# Side-chain replacements in a minibinder for UBC9

The target was UBC9, the eukaryotic enzyme that conjugates SUMO to other proteins.

Target sequence: MASAGFAEERLTEERKHVRRERPHGFFAKPVKKPDGSMDLFTWTAGVPGEAGTPWEGGVYKLNMYFPEDFPAKPPKCQFDPPLFHPNVYPSGTICLSILNAEKGWEPSHSVLQVLKGVQLLLNTPNLDDPAQREAYDLMRRDVAAYEARVREVAKANTPA

Starting binder, 63 residues: MSKEEEQEKDLKRHLKFIERFIKKDDPSKFKLIKKVLEFLKKKYPDNKIVRKLYKEIIKKISQ

Predicted starting complex, target first:
């Protein structure tokens, strides 16, 4: 009987953990393949804006792409569509230390810890490492206009 | 504080998962388990469970 790989079994455990423990407003689940089976290495996820911030009310959708040697290396996380944020590349890829194998990634990080880190990043951007000119330049030029634009983004990402 | 508690719970859960996986004794997975434990050993050098599991995987690889 063929056994699942280590990464596959770890991702199976992560799916169970998310289903049991997800905080209100978060979601994360593997995508379905065309044949109806799960693709454990590609997930869709949603991160709510934190209460009391301009991001409040929105749920920001992203894809998580897990490498074959997960959890030795982090997933690539990509907002879809790309999000207006100083630390999000034009592709939607999220620039965050816990998603960087050379910086803050640890094999023990859960999917939920990653998603909570993404939520925290929304209102605590790192201006020393900009990934997107539009959001970075606006925030630098006019914080009030930046926050007004963020509130528009939140409205555009409010669940139906 | 609750963030540190959650990280500690995640580490304990992950170490239990690794231990169960080592006990399955599937050599095709030992290289990845070793790589993960080397990272954890470097990050948590005083963690007795990490040290125990690392010694165990090294022993199994050497068989």
């Amino acid at each position: 009987m063929a056994s699942a790989g280590f990464a596959e079994e770890r991702l199976t455990e992560e799916r169970k953990h998310v289903r049991r423990e997800r905080p209100h407003g978060f979601f994360a689940k593997p995508v379905k393949k065309p044949d109806g089976s799960m693709d454990l290495f590609t997930w869709t996820a949603g991160v709510p804006g934190e209460a009391g911030t301009p991001w409040e009310g929105g749920v920001y959708k992203l894809n998580m792409y897990f490498p074959e040697d997960f959890p030795a290396k982090p997933p690539k996380c990509q907002f879809d569509p790309p999000l207006f944020h100083p630390n999000v590349y034009p592709s939607g890829t999220i620039c965050l230390s816990i998603l960087n194998a050379e910086k803050g990634w640890e094999p023990s990080h859960s999917v939920l810890q990653v998603l909570k880190g993404v939520q925290l990043l929304l209102n605590t951007p790192n201006l020393d490492d900009p990934a997107q000119r539009e959001a970075y330049d606006l925030m630098r030029r006019d914080v009030a206009a930046y926050e007004a634009r963020v509130r528009e983004v939140a409205k555009a990402n409010t669940p139906a | 504080m609750s963030k540190e508690e959650e990280q500690e719970k995640d580490l304990k859960r992950h170490l239990k998962f690794i231990e169960r996986f080592i006990k399955k004794d599937d050599p095709s997975k030992f290289k990845l388990i070793k790589k993960v434990l080397e990272f954890l050993k470097k990050k948590y050098p005083d963690n007795k469970i990490v040290r125990k599991l690392y010694k165990e995987i090294i022993k199994k690889i050497s068989q």

The site comprised UBC9's N-terminal segment and first helix, the loops spanning Asp69 to Lys73 and Trp105 to Ser110, and the start of the following helix. The binder faced it with two helices.

Nothing was tested at the bench: all structures and effects on binding came from a model. Each variant was built on, and compared with, the best design so far.

## R13T/K29F

The R13T/K29F variant came out behind the starting design in the prediction. The binder's Arg13 had formed a salt bridge with UBC9's Glu14 and rested against its His17, while Lys29 lay on the target's Gly5. The variant could not be placed reliably, and neither replacement could be blamed individually.

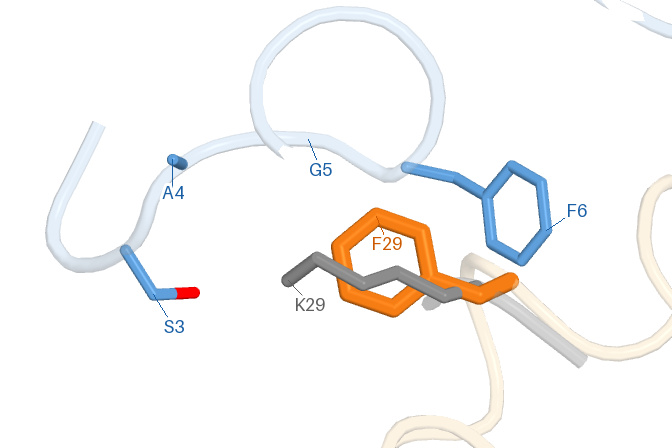
K29F near UBC9's Ser3, Ala4, Gly5 and Phe6, with the old side chain gray, the new one orange and target residues blue. Dashes in these pictures mark polar contacts in a single prediction; the text counts only contacts that most of the models share.

## R13Y/F21Y

Introducing R13Y/F21Y was predicted to impair binding severely. Tyrosine removed the positive charge facing UBC9's Glu14, and at binder position 21 it added a hydroxyl to a ring that had lain against the target's Phe6 and Glu9. Either might have mattered, but no dependable binding arrangement emerged.

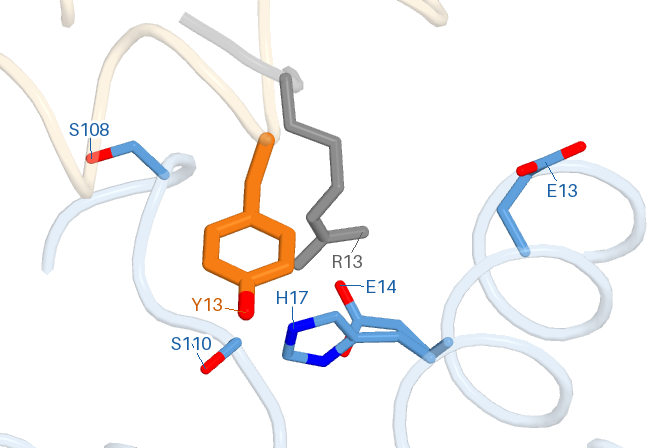
R13Y, overlaid on the earlier design's pose, near UBC9's Glu13, Glu14 and His17.

## L11Y

L11Y was predicted to be damaging. Leu11, on the binder's first helix, had leaned on UBC9's Ser108. A long aromatic side chain may have fitted poorly beside that loop, although the variant's placement was too uncertain to show this.

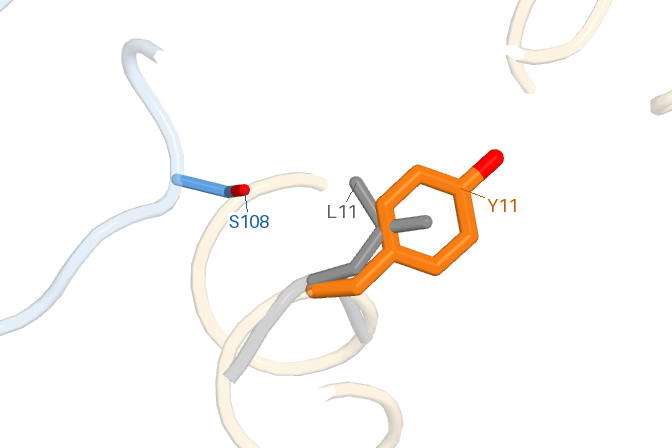
L11Y beside UBC9's Ser108.

## E6G/D10K

With E6G/D10K, the design fell far behind in the prediction and had no reliable docking position. The binder's Glu6 had paired with UBC9's Lys116, and Asp10 had hydrogen-bonded to the target's Ser110. Glycine tends to loosen helices and lysine reversed a charge, so there were several possible causes.

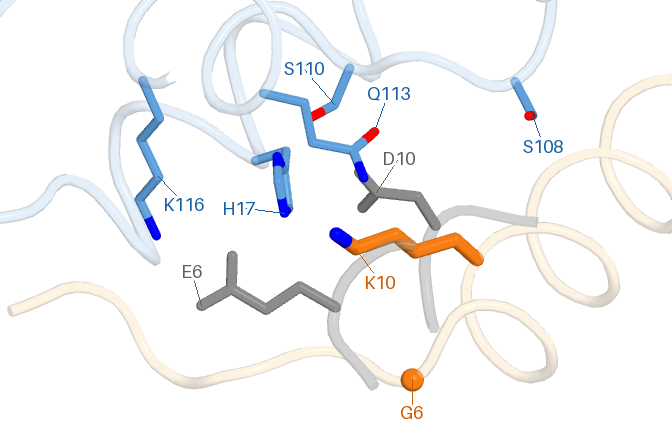
E6G/D10K near UBC9's Ser110, Gln113 and Lys116.

## F17S

The model predicted F17S to be highly damaging. The binder's Phe17 had covered Phe6, Glu9, Arg10 and Glu13 on UBC9's first helix. Small, polar serine probably left that surface uncovered, and the model found no convincing complex.

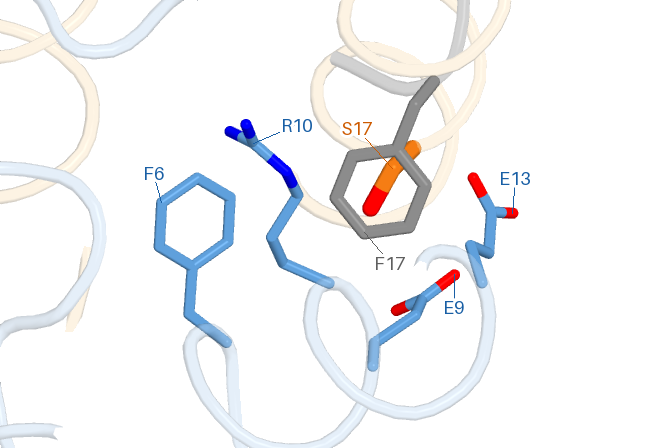
F17S facing UBC9's Phe6, Glu9, Arg10 and Glu13.

## R13K

R13K came out far behind in the prediction, with its position on the target unresolved. Lysine kept the positive charge but lacked arginine's flat guanidinium group, which can pair with a carboxylate and lie against a ring. In this design, charge alone apparently could not preserve the fit to UBC9's Glu14 and His17.

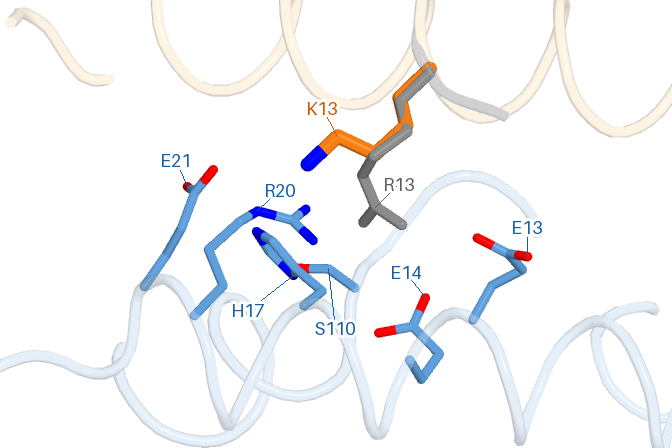
R13K near UBC9's Glu13, Glu14 and His17.

## D10Q/F17L

D10Q/F17L was predicted to improve binding and became the best design so far. The binder's Gln10 rested on UBC9's Ser110, where aspartate had hydrogen-bonded, and reached the target's His17 with a hydrogen bond. Leu17 still covered UBC9's Phe6, Glu9 and Arg10, though no longer Glu13.

Elsewhere, the binder's Gln7 gained hydrogen bonds to the target's Ser108 and Gln113, Ile18 met the target's Phe6, and Glu6 lost its salt bridge. The helix may have settled differently, but the credit could not be divided between the replacements.

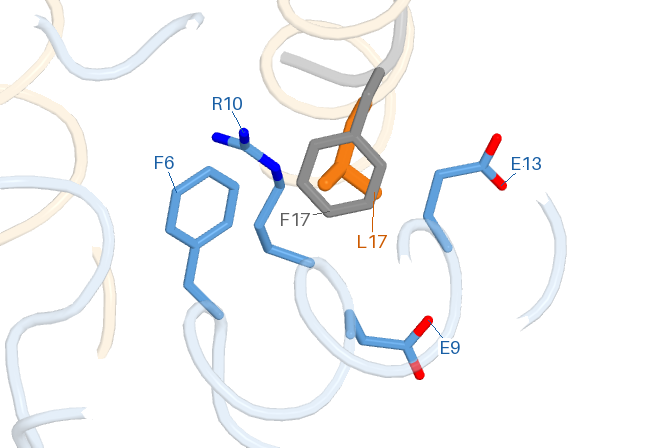
F17L facing UBC9's Phe6, Glu9, Arg10 and Glu13.

## E6Q

Neutralizing the binder's Glu6 with E6Q was predicted to impair binding sharply. Glutamate had only grazed UBC9's Gln113, and glutamine made no lasting contact, so local interactions explained little. Farther away, the binder's Arg13 lost its salt bridges and Tyr44 its hydrogen bond to the target's Glu106, although Arg20 gained a bridge to the target's Glu13.

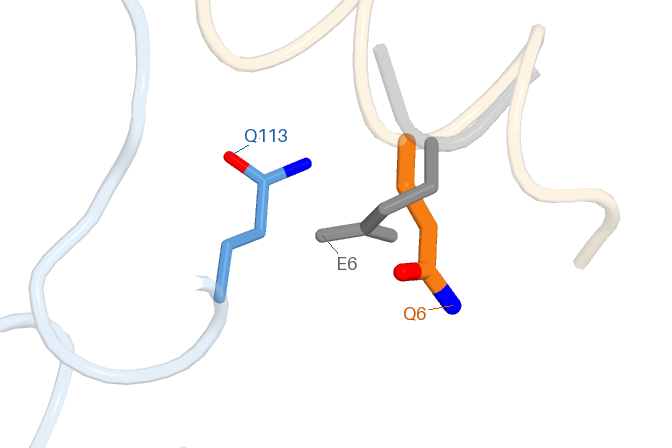
E6Q beside UBC9's Gln113.

## K24N/K29R

The K24N/K29R variant trailed in the prediction. Lys24, on the binder's first helix, had brushed UBC9's Glu9, whereas asparagine held no steady contact. On the second helix, Arg29 exchanged lysine's contact with the target's Gly5 for hydrogen bonds to Ser3 and the Ala4 backbone. Such bonds to a probably flexible terminus may have been worth little.

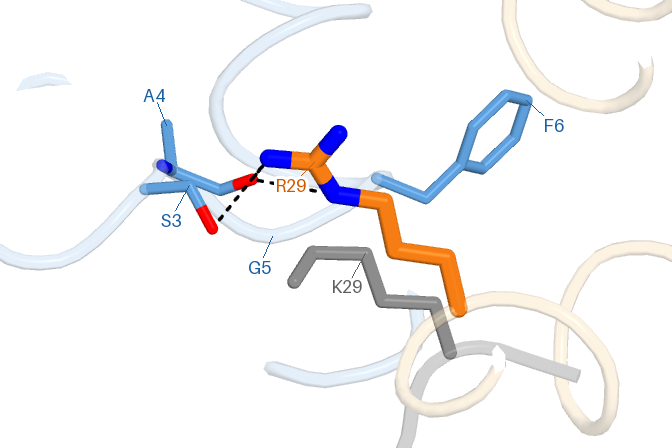
K29R near UBC9's Ser3, Ala4, Gly5 and Phe6.

## L11F

L11F was predicted to impair binding. Phenylalanine made only glancing contact with UBC9's Ser108, where leucine had sat closely. The binder's Gln7 also lost its hydrogen bonds to the target's Glu106, Ser108 and Gln113, while Gln10 and Arg13 formed new ones. Together with L11Y, this suggested that an aromatic ring suited the spot poorly.

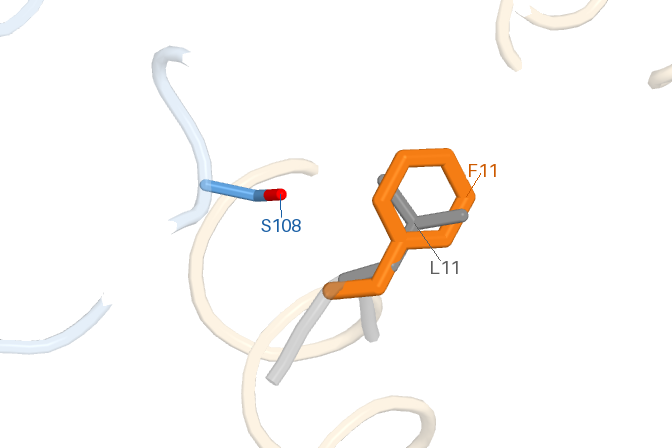
L11F beside UBC9's Ser108.

## R13T

On its own, R13T was predicted to be tolerated, but brought no gain and was not kept. Threonine touched UBC9's Glu13, giving up arginine's salt bridges to the target's Glu13 and Glu14. The binder's Gln7 lost hydrogen bonds, while its Glu6 gained one to the target's His17.

Arginine was therefore dispensable here, despite the earlier R13K result. The intervening D10Q/F17L may have reduced the dependence on it, but the contacts did not settle this.

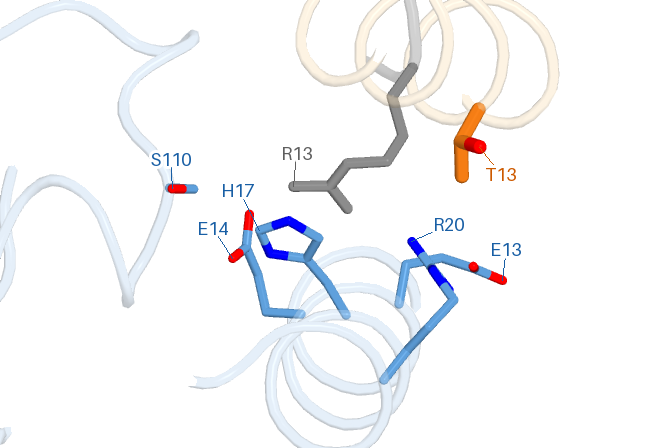
R13T near UBC9's Glu13, Glu14 and His17.

## L17V

Shortening the binder's Leu17 with L17V put the design far behind in the prediction, without a trustworthy placement. Valine was still hydrophobic, but probably too short to cover UBC9's Phe6, Glu9 and Arg10. It also favors helices less than leucine does.

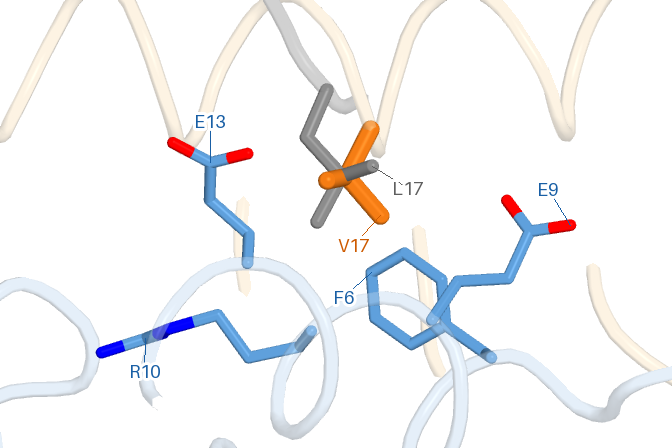
L17V facing UBC9's Phe6, Glu9, Arg10 and Glu13.

## F39M

F39M was predicted to be highly advantageous and was carried forward. On the binder's second helix, methionine lay against UBC9's Ala72 and Pro107, just as phenylalanine had. The unchanged partners did not explain the large gain, though a flexible side chain may have fitted between these loops better than a rigid ring.

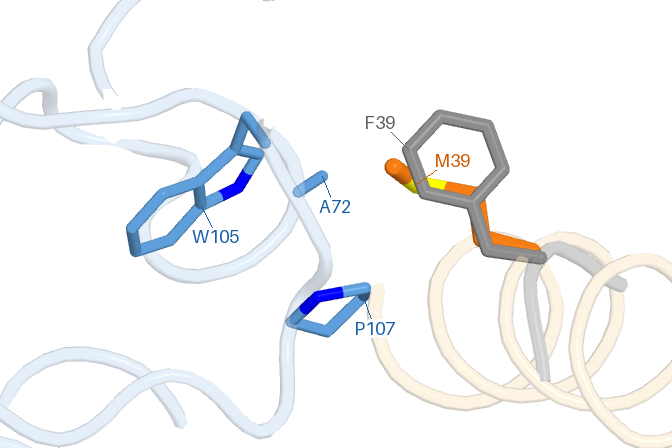
F39M near UBC9's Ala72, Trp105 and Pro107.

## F21Y/K29L

The combination F21Y/K29L was predicted to be very damaging. The binder's Tyr21 kept contact with UBC9's Phe6 and Glu9 but lost Gly5, and Leu29 only skimmed the target's Gly5 and Phe6. Both thus loosened the cover over Gly5, a possible cause that could not be assigned to either alone.

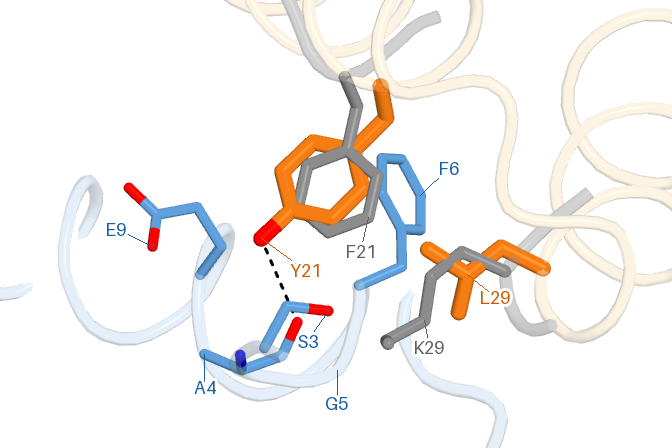
F21Y/K29L near UBC9's Gly5, Phe6 and Glu9.

## L17I/L32F

L17I/L32F came out about level in the prediction and was not adopted. The binder's Ile17 kept UBC9's Phe6 and Arg10 and traded Glu9 for Glu13. Phe32 added the target's Ser3, Pro71 and Ala72 to leucine's partners, Phe6 and Asp69. However, the binder's Val36 lost Pro71 and Ala72, and Lys29 lost Gly5, so the ring seemed mainly to take over its neighbors' work.

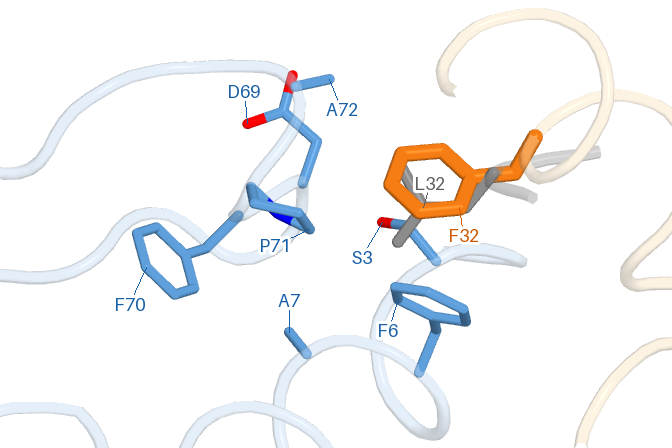
L32F near UBC9's Phe6, Asp69, Pro71 and Ala72.

## Q7L/M39Y

A large impairment of binding was predicted for Q7L/M39Y, which could not be docked with confidence. Leucine could not make the hydrogen bonds from the binder's Gln7 to UBC9's Ser108 and Gln113. Tyrosine put a ring back at the position facing the target's Ala72 and Pro107. Either change could have been responsible.

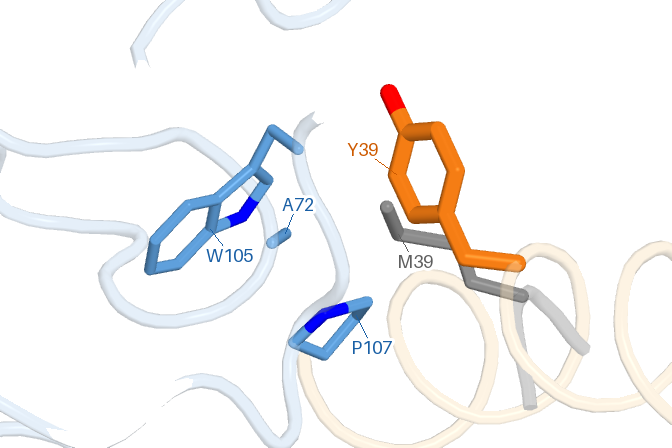
M39Y near UBC9's Ala72, Trp105 and Pro107.

## K43R

K43R left predicted binding essentially unchanged, so lysine stayed. At the end of the binder's second helix, arginine kept lysine's contact with UBC9's Glu106 and added a salt bridge. Exposed charge pairs compete with water, which may be why this one brought no benefit.

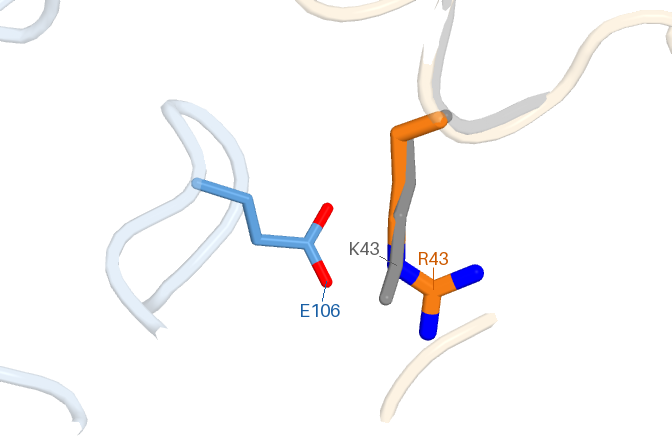
K43R beside UBC9's Glu106.

## Q10D/M39L

The model predicted Q10D/M39L to be tolerated, without an advantage, and it was set aside. The binder's Asp10 hydrogen-bonded to UBC9's Ser110 and Gln113, which glutamine had simply touched. Leu39 kept methionine's partners, the target's Ala72 and Pro107. Both positions seemed to allow some latitude, unless opposing effects had cancelled.

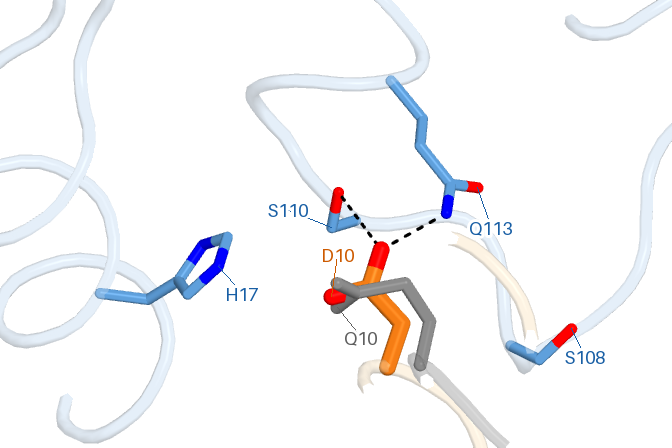
Q10D near UBC9's His17, Ser110 and Gln113.

## H14L

H14L came out ahead in the prediction and was kept. The binder's His14 had hydrogen-bonded to UBC9's Arg10 and touched Ser108. Leucine gave up Arg10, retained Ser108 and reached the target's Phe6 and Pro107, suggesting that nonpolar contact was worth more here than the hydrogen bond. Nearby, the binder's Leu17 and Arg20 engaged the target's Glu13, while Arg13 lost its salt bridge to that residue.

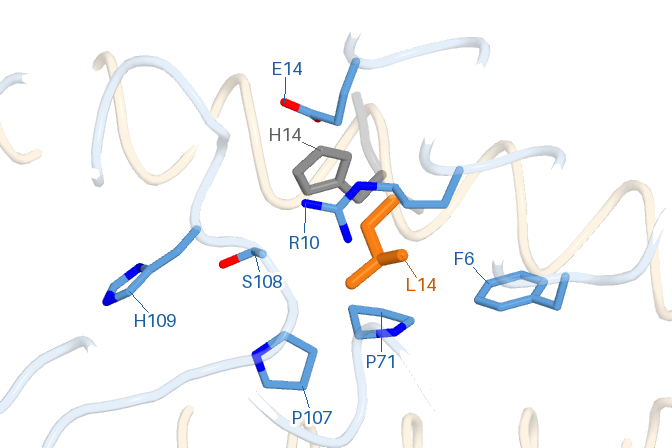
H14L near UBC9's Phe6, Arg10, Pro107 and Ser108.

## The resulting design

The best design overall carried D10Q/H14L/F17L/F39M. It came out far ahead of the start in the prediction, with a confidently modelled interface.

Final sequence: MSKEEEQEKQLKRLLKLIERFIKKDDPSKFKLIKKVLEMLKKKYPDNKIVRKLYKEIIKKISQ

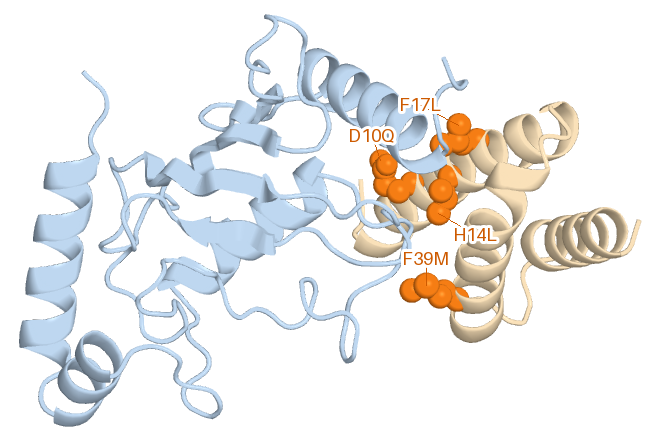
The final complex, with UBC9 pale blue, the binder pale orange and side chains that differ from the start as orange spheres.

## What UBC9 wants from a binder

The predictions favored a hydrophobic core around UBC9's Phe6, formed by binder Leu14, Leu17, Ile18, Phe21, Leu32 and Ile33. Position 14 did better with leucine than histidine. Position 17 appeared to need a substantial nonpolar side chain such as leucine, with isoleucine tolerated in a paired change.

Over the target's Ala72 and Pro107, the model preferred methionine to phenylalanine at binder position 39, next to Val36 and Leu40. Leucine suited position 11, against the target's Ser108.

Around this core, the favored design placed binder Gln7 to hydrogen-bond with UBC9's Glu106, Ser108 and Gln113, and kept Glu6. Glutamine or aspartate appeared acceptable at position 10, and the value of Arg13 depended on context.

The predictions argued against aromatic rings at binder position 11, serine or valine at 17, lysine at 13 and glutamine at 6. Variants replacing Phe21 or Lys29 also fared poorly, though always with a second change. An extra salt bridge or hydrogen bond at the rim did not by itself signal better predicted binding.